Scientist: The target is a bacterial plasmid stabilization protein, and the binder is a nanobody.

Target sequence: MPAYKVSITSAAERDIDESVKYICRDNTAAADKWLREILDRIAFLEKFPARAPRIPEFSAVGEDYRHLVFRNHRIVFRIKGKAVIVMRVVHSARLLELDEHRE

Starting nanobody: QVQLQESGGGLVQAGGSLRLSCAASEHSFRFRPLGWFRQAPGKEREFVAAIGWFGSSTYYADSVKGRFTISRDNAKRTQYLQMSSLKPEDTAVYYCAANQYLTDYFEEEDFAYWGQGTQVTVSS

Co-folded model of the target and the binder:
């Protein structure tokens, strides 16, 4: 029985789909492997999501934002009660922008 | 918006077969657990089958085990319910559903997105 329920935003799903398409251009097997592994890592946030480091830039937002780096991608998520909401999945070298609070 | 569209229902003789299809219009549904539920007149909607987000985990109600098979084609964003050895008791409106969570640990009440339903009628 998991301690947290994990969901994913449309933005994060599009991020994942874009990465799959990119990898698949040269190697379908690598894209399938990457997809399975990234989704396994996301699902594992059911366990101890609060062990992941907080994102310092968002302390003023009042939300519990955290991140992991996995397979050269940054998984950005927030914790709210017993929910984990994956917000973005972006290449780890990319600057992170979260737009949900400014619109 | 969540858009699920069932097809493949109809009238079939007992002992026959049908294949139901459920198409999803959004990429977001290929990552979610998907399932089928059914509702006969005057009865509560009941779970039939579900397939986990990796496609390798499948779950069936006892009443359909061995007769129904759920599968998923992620390239076409479609799930299928192959129904065989149909009985009059299988007569119902069949609904495709998607879970709001991205885990294999799901409850029936976590299915939050629903199609319009397709009628299956099994005659004696």
């Amino acid at each position: 029985m998991p301690a947290y329920k994990v969901s994913i935003t449309s933005a994060a799903e599009r991020d994942i789909d874009e990465s799959v398409k990119y990898i698949c251009r040269d190697n379908t097997a690598a894209a399938d492997k990457w997809l399975r592994e990234i989704l396994d890592r996301i699902a594992f946030l059911e366990k101890f999501p609060a062990r992941a480091p907080r994102i310092p830039e968002f302390s003023a937002v009042g939300e519990d934002y955290r991140h992991l780096v996995f397979r050269n991608h940054r998984i950005v998520f927030r914790i709210k009660g017993k929910a984990v909401i994956v917000m973005r999945v972006v290449h780890s070298a990319r600057l992170l922008e979260l737009d949900e609070h400014r619109e | 918006q969540v858009q699920l569209q069932e097809s493949g229902g109809g009238l079939v003789q007992a002992g026959g077969s049908l294949r139901l299809s459920c198409a999803a219009s959004e990429h977001s549904f290929r990552f979610r657990p998907l399932g089928w539920f059914r509702q006969a007149p005057g009865k509560e909607r009941e779970f039939v089958a579900a397939i986990g987000w990796f496609g390798s985990s499948t779950y069936y109600a006892d009443s359909v085990k061995g007769r129904f098979t759920i599968s998923r084609d992620n390239a076409k964003r479609t799930q299928y319910l192959q129904m065989s050895s149909l009985k009059p008791e299988d007569t119902a409106v069949y609904y495709c559903a998607a879970n709001q969570y991205l885990t294999d640990y799901f409850e029936e009440e976590d299915f939050a997105y629903w199609g319009q339903g397709t009628q299956v009628t099994v005659s004696s």

What does the site look like?

Colleague: It combines a strand, target residues K5 to I8, with a helical surface where hydrophobic I16, L35, L39 and I42 lie among acidic E13, D17, D40 and E46. All structures and outcomes here are computed rather than measured, with binding judged from the predicted interfaces. Numbering runs sequentially along each chain, without an antibody scheme.

Scientist: The starting nanobody is our reference until something improves on it. What does Y101D in CDR3 do?

Colleague: The predicted effect is negative. The binder's Y101 rests against target K5, whereas the aspartate variant has no reliable placement. An acid might seem a natural partner for lysine, but it apparently cannot replace the ring.

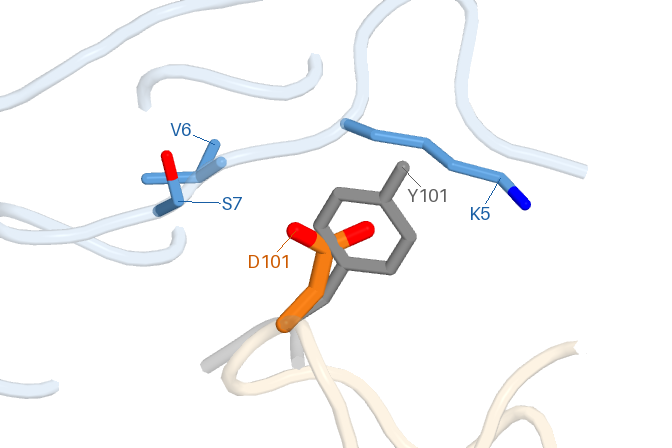
Y101D is overlaid on the earlier pose, with the old side chain gray, the new one orange and target K5, V6 and S7 blue. Only one of the repeated predictions is pictured each time, with dashes for its possible hydrogen bonds; the discussion ignores those that don't recur across predictions.

Scientist: And Y101F?

Colleague: Predicted affinity is essentially unchanged, so the reference keeps tyrosine. Phenylalanine lies along target K5, V6 and S7, which suggests that the tyrosine hydroxyl is dispensable.

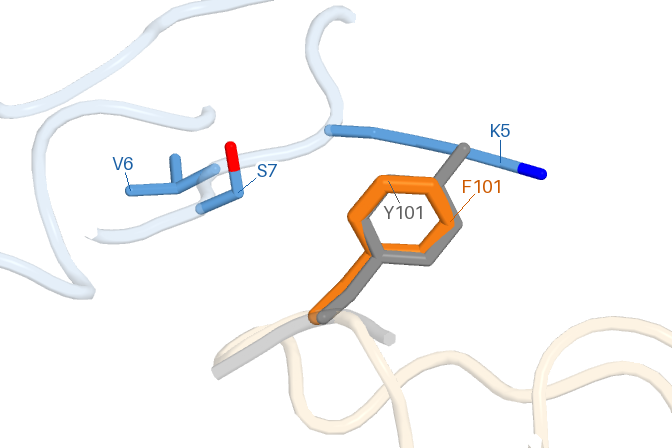
Y101F is shown beside target K5, V6 and S7.

Scientist: What about Y101L?

Colleague: It is predicted to destabilize the complex. With leucine replacing the ring on target K5, the binding arrangement becomes uncertain. Hydrophobicity alone seems insufficient, and a flat aromatic face may fit this strand better.

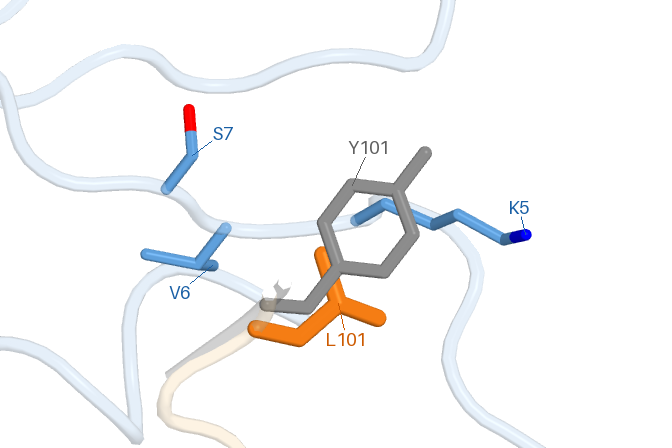
Y101L appears with target K5, V6 and S7.

Scientist: How does F31D/R32K/Y101V, spanning CDR1 and CDR3, fare?

Colleague: Predicted affinity falls, and no dependable pose emerges. In the reference, binder F31 sits against target E13, I16, L35 and L39, while R32 forms a salt bridge with E13. Putting an acid on that largely hydrophobic patch could be costly, as could losing the ring at 101, but the edits are not separated.

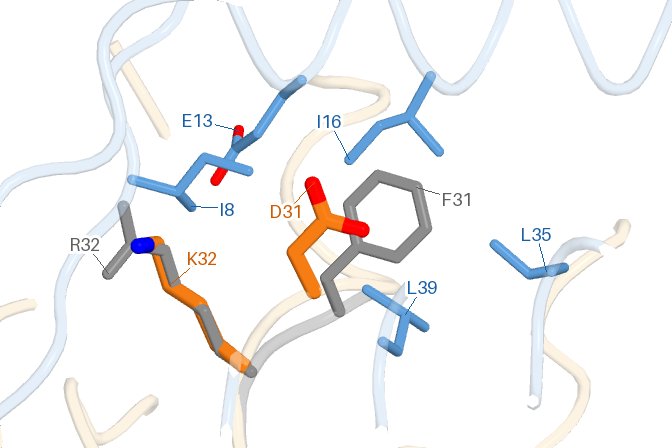
F31D and R32K are overlaid on the earlier pose near target E13, I16, L35 and L39.

Scientist: What happens with H27D/F54A/D110E, one edit in each CDR?

Colleague: The predicted effect is negative. Binder H27 originally touches target D17, F54 leans on R36 and D40, and D110 pairs with K5. The variant cannot be placed with confidence, so repulsion from D17 and lost ring packing are only possible explanations.

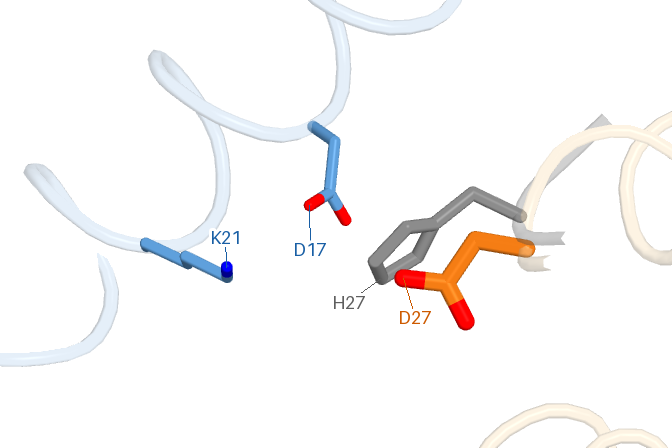
H27D is overlaid on the earlier pose beside target D17 and K21.

Scientist: And R32Y alone, in CDR1?

Colleague: Predicted affinity rises, and this becomes the reference. The salt bridge to target E13 gives way to a tyrosine that lies against E13 and hydrogen-bonds to both it and the backbone of I8. Elsewhere, binder F54 gains contact with target L35, and L102 trades I8 for I42 and A43. The ring may help by linking the helix and strand parts of the site.

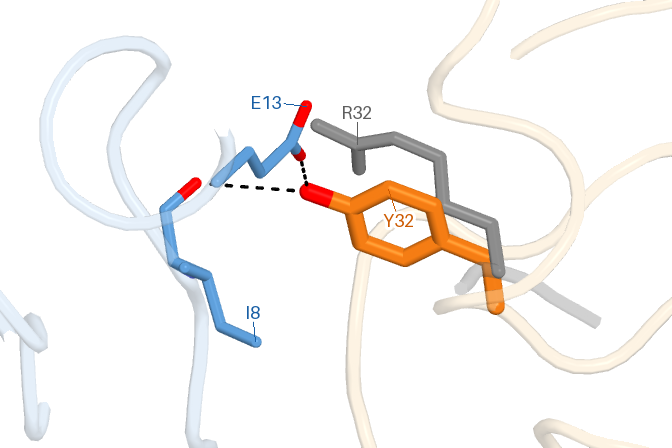
R32Y is shown with target I8 and E13.

Scientist: What does S28R/R30L/L102S do?

Colleague: It is predicted to destabilize the complex greatly, leaving no trustworthy pose. Binder S28 only grazes target E13 in the reference, but R30 forms a salt bridge with D17. L102 in CDR3 makes a backbone hydrogen bond with target V6 and nestles against I42 and A43. Losing either the charge pair or that hydrophobic side chain could matter.

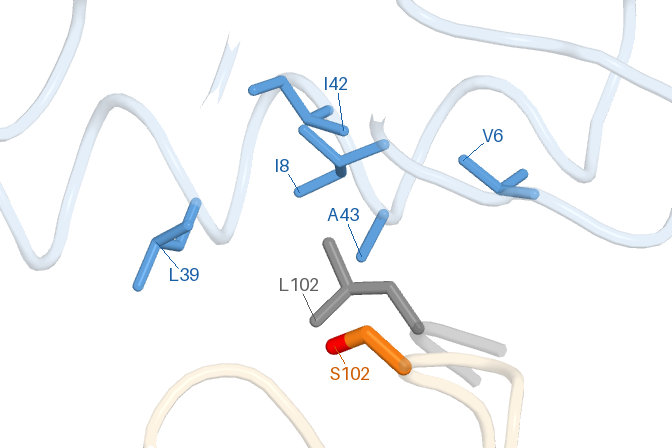
L102S is overlaid on the earlier pose among target V6, I8, L39, I42 and A43.

Scientist: How about F31V/W53Y/Y101Q?

Colleague: Predicted affinity falls sharply. The reference sets binder F31 on target E13, I16 and L39, W53 of CDR2 on L39 and A43, and Y101 on K5 and V6. Each replacement is smaller, so packing may suffer across the site, though the variant's placement is too uncertain to show it.

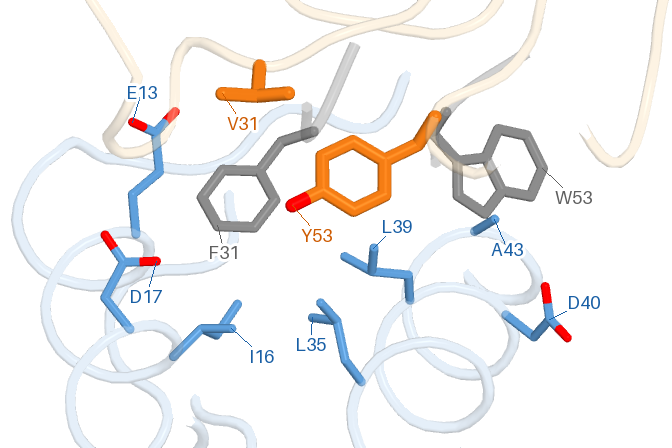
W53Y and F31V are overlaid on the earlier pose near target E13, I16, L39 and A43.

Scientist: What comes of S28N/W53R?

Colleague: This pair is predicted to stabilize the complex, and both edits are carried forward. Binder N28 hydrogen-bonds to target D17, where serine only brushed E13. R53 exchanges tryptophan's packing on L39 and A43 for a salt bridge with D40. The binder's L102 also gains target S7 and I8, and T103 gains packing on E46, although Y32 loses its bond to the I8 backbone. Both new side chains plausibly suit the acidic surface, so neither gets sole credit.

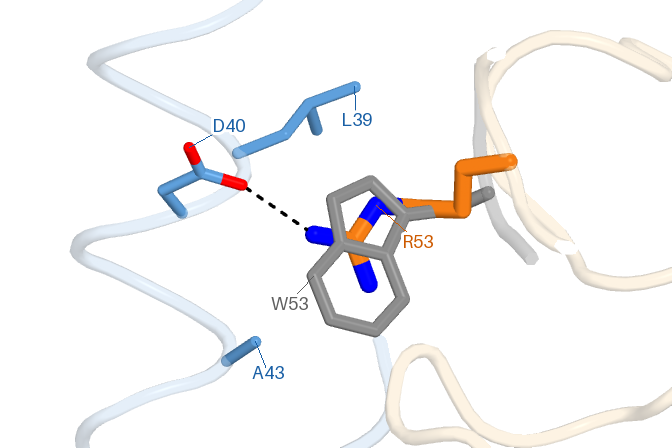
W53R is shown with target L39, D40 and A43.

Scientist: And Y32F/Y101N?

Colleague: The predicted effect is strongly negative, with no well-defined pose. Phenylalanine lacks the hydroxyl that binder Y32 can offer target E13, and asparagine removes the ring lying along K5, V6 and S7. Either loss could contribute.

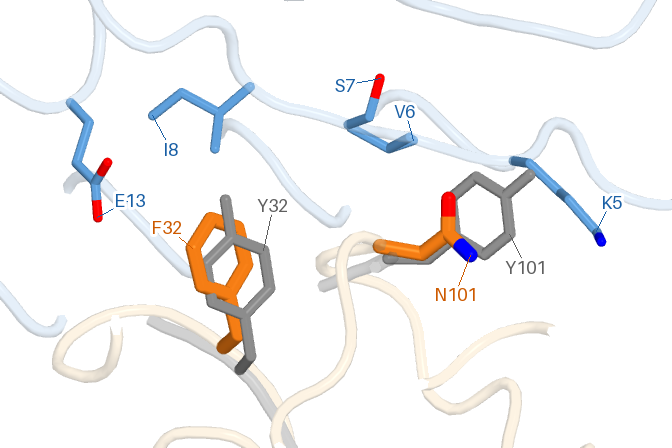
Y101N and Y32F appear with target K5, V6, S7, I8 and E13.

Scientist: What does the F54W/Y101T/D110G trial give?

Colleague: A large fall in predicted affinity. In the reference, binder F54 contacts target R36 and L39, while Y101 and D110 hold K5 through packing and charge respectively. The edits remove both kinds of partner for that lysine and add bulk beside the helix. Without a reliable pose, the blame cannot be divided.

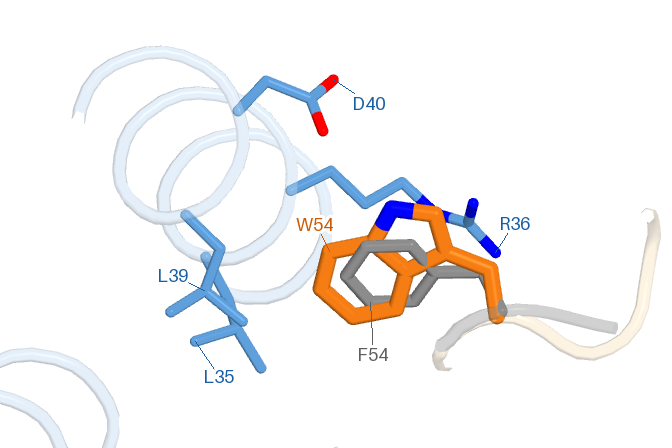
F54W is overlaid on the earlier pose beside target L35, R36, L39 and D40.

Scientist: What about Y32L/Y105M?

Colleague: The complex is predicted to be much less stable. Binder Y32 had been hydrogen-bonding to target E13, and Y105 in CDR3 had been touching P2. Neither replacement keeps a consistent hold on the target, and binder L102 loses S7. Leucine's side chain cannot hydrogen-bond, which may be part of the cost.

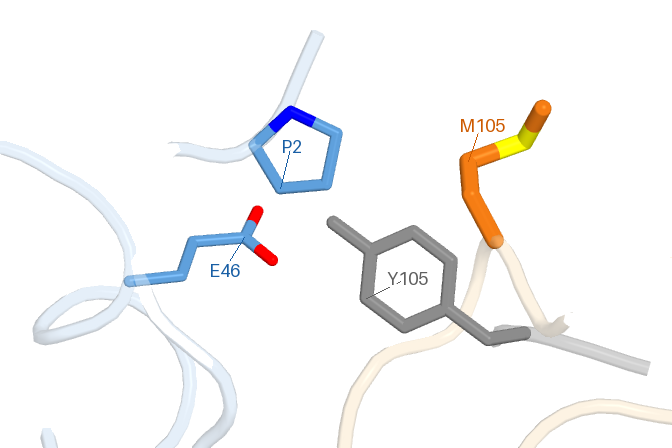
Y105M is shown with target P2 and E46.

Scientist: And R30G/D110T?

Colleague: Predicted affinity falls steeply. The salt bridges from binder R30 to target D17 and from D110 to K5 disappear, as does R30's packing on L35. Glycine merely skims target L39, threonine hardly reaches K5, and binder L102 again loses S7. At least one of the replaced side chains appears important in this design.

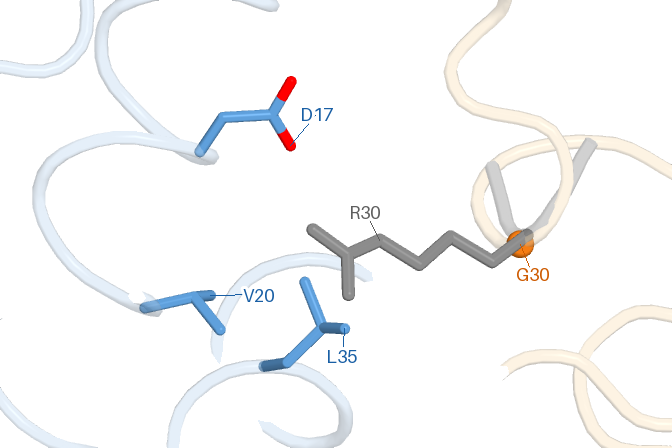
R30G appears with target D17, V20 and L35.

Scientist: How does Q100R/L102I/Y105T, all in CDR3, turn out?

Colleague: The predicted effect is positive, and all three edits enter the reference. Binder I102 keeps the backbone bond to target V6 and the contacts with I8, I42 and A43, while its packing shifts from S7 to V6. T105 rests on target K5, where tyrosine touched P2, and binder T103 gains packing on V6. Position 100 stays at the fringe of S7. A closer fit along the strand is a reasonable inference, but no single edit is isolated.

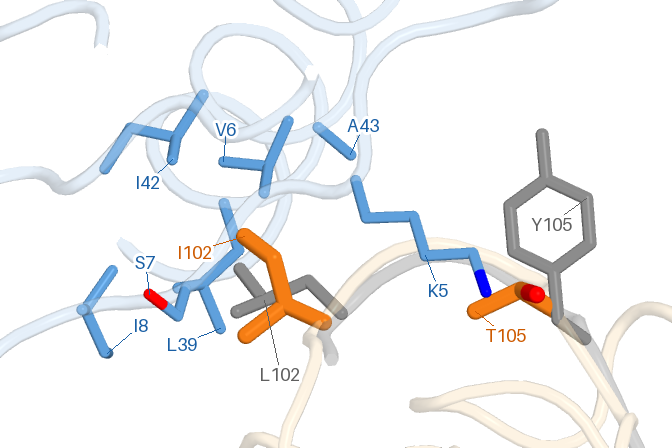
L102I and Y105T are shown with target K5, V6, S7, I8, I42 and A43.

Scientist: What does R53F do in CDR2?

Colleague: It is predicted to destabilize the complex severely. Binder R53 lies against target L39 and pairs with D40. Phenylalanine cannot form that salt bridge, and the nanobody adopts a different pose with the ring on E13, I16 and L39. The charge pair may help set the orientation.

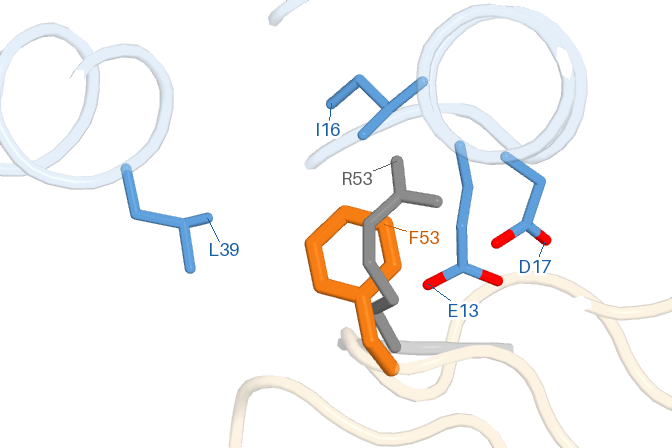
R53F is shown near target E13, I16, D17 and L39, with the old binder overlaid on the new pose.

Scientist: And R53Y?

Colleague: Here too, predicted affinity falls a long way. The pose changes, with tyrosine against target I16, D17 and L35 and hydrogen-bonded to D17. Its hydroxyl apparently does not substitute for arginine's pairing with D40, and the new contacts do not compensate.

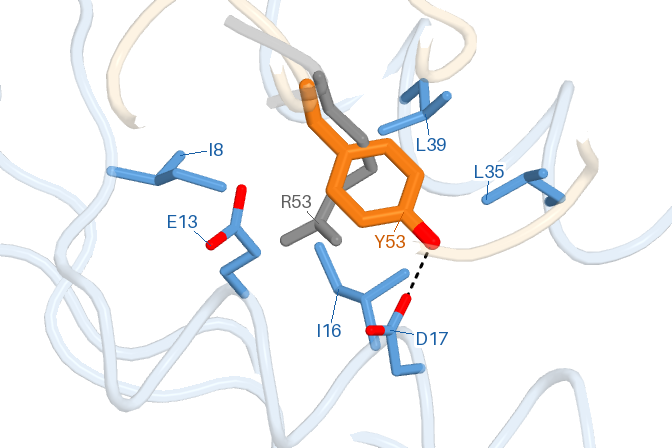
R53Y is shown near target I16, D17, L35 and L39, with the old binder overlaid on the new pose.

Scientist: What about R53I/Y101F?

Colleague: The predicted effect is negative. Binder I53 retains contact with target L39 but loses the D40 salt bridge, while F101 covers the same strand residues as tyrosine. Since Y101F alone is neutral in the starting design, the edit at 53 is the likelier cause.

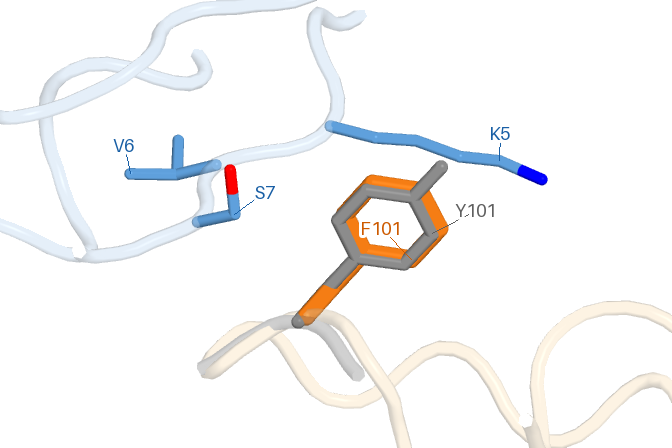
Y101F appears beside target K5, V6 and S7.

Scientist: How does F31W in CDR1 fare?

Colleague: Predicted affinity rises, and the reference takes up the edit. Tryptophan keeps phenylalanine's contacts with target E13, I16, L35 and L39, giving up I8 and reaching D17. Meanwhile, binder R30 loses its D17 salt bridge and L35 contact, and R53 comes off L39. The larger ring may cover the hydrophobic patch well enough to outweigh those losses.

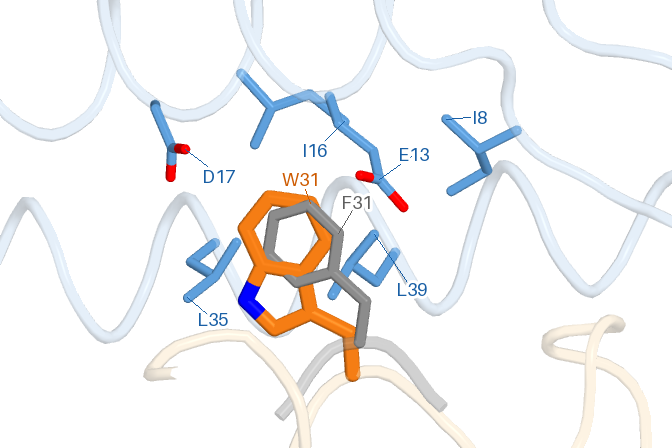
F31W is shown among target I8, E13, I16, D17, L35 and L39.

Scientist: And I102T in CDR3?

Colleague: That edit is predicted to destabilize the complex greatly, so isoleucine stays. Binder I102 fits against target V6, I8, I42 and A43, whereas the threonine variant has no convincing placement. Threonine is similarly branched and has the same backbone for bonding to V6, so the likely problem is a smaller, polar side chain in hydrophobic surroundings.

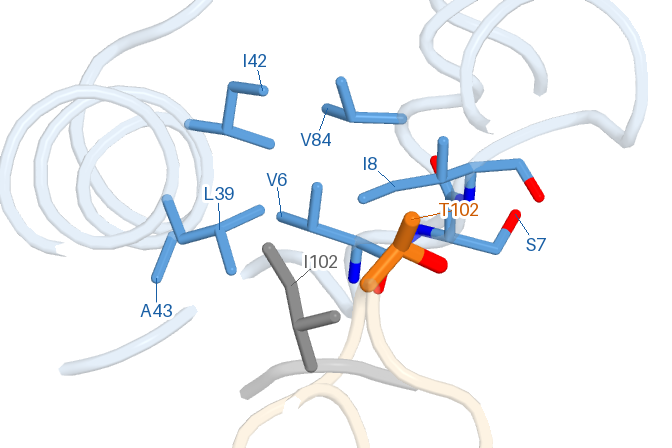
I102T is overlaid on the earlier pose among target V6, I8, L39, I42 and A43.

Scientist: Which design is best overall?

Colleague: The one carrying S28N/F31W/R32Y/W53R/Q100R/L102I/Y105T. Its predicted affinity is far above that of the start, and its interface is modelled with confidence.

Final sequence: QVQLQESGGGLVQAGGSLRLSCAASEHNFRWYPLGWFRQAPGKEREFVAAIGRFGSSTYYADSVKGRFTISRDNAKRTQYLQMSSLKPEDTAVYYCAANRYITDTFEEEDFAYWGQGTQVTVSS

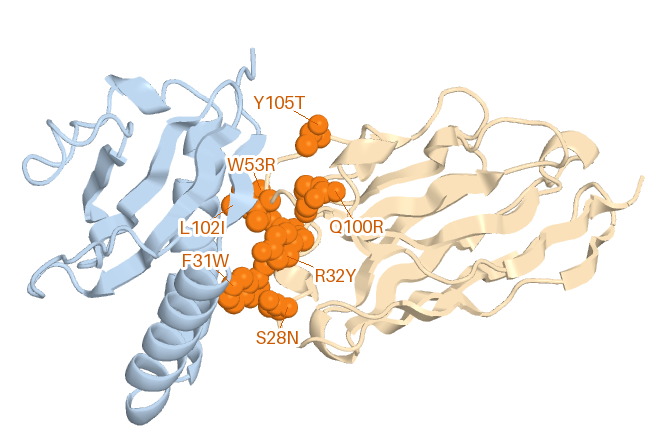
The whole final complex shows the target in pale blue and the binder in pale orange, with side chains that differ from the start as orange spheres.

Scientist: So what does this target want from a binder?

Colleague: The predictions favor hydrophobic anchors with polar partners around them. Binder position 31 does best with a large aromatic over target I16, L35 and L39. Position 102 suits an aliphatic side chain against I8, I42 and A43, with its backbone bonded to V6. At 101, either tyrosine or phenylalanine serves along the strand.

Around these, the predictions favor binder Y32 hydrogen-bonding to target E13 and R53 pairing with D40. The final model also has binder D110 paired with target K5, F54 against L35, R36 and L39, and H27 and N28 hydrogen-bonded to D17 and E13 respectively, though those positions are only edited in combinations. Binder R30 ends up paired with target D32 but close to the like-charged R36, so its role is less clear.

The changes to avoid, on these predictions, are a small polar residue at 102, a nonaromatic one at 101, and a hydrophobic or aromatic replacement for arginine at 53.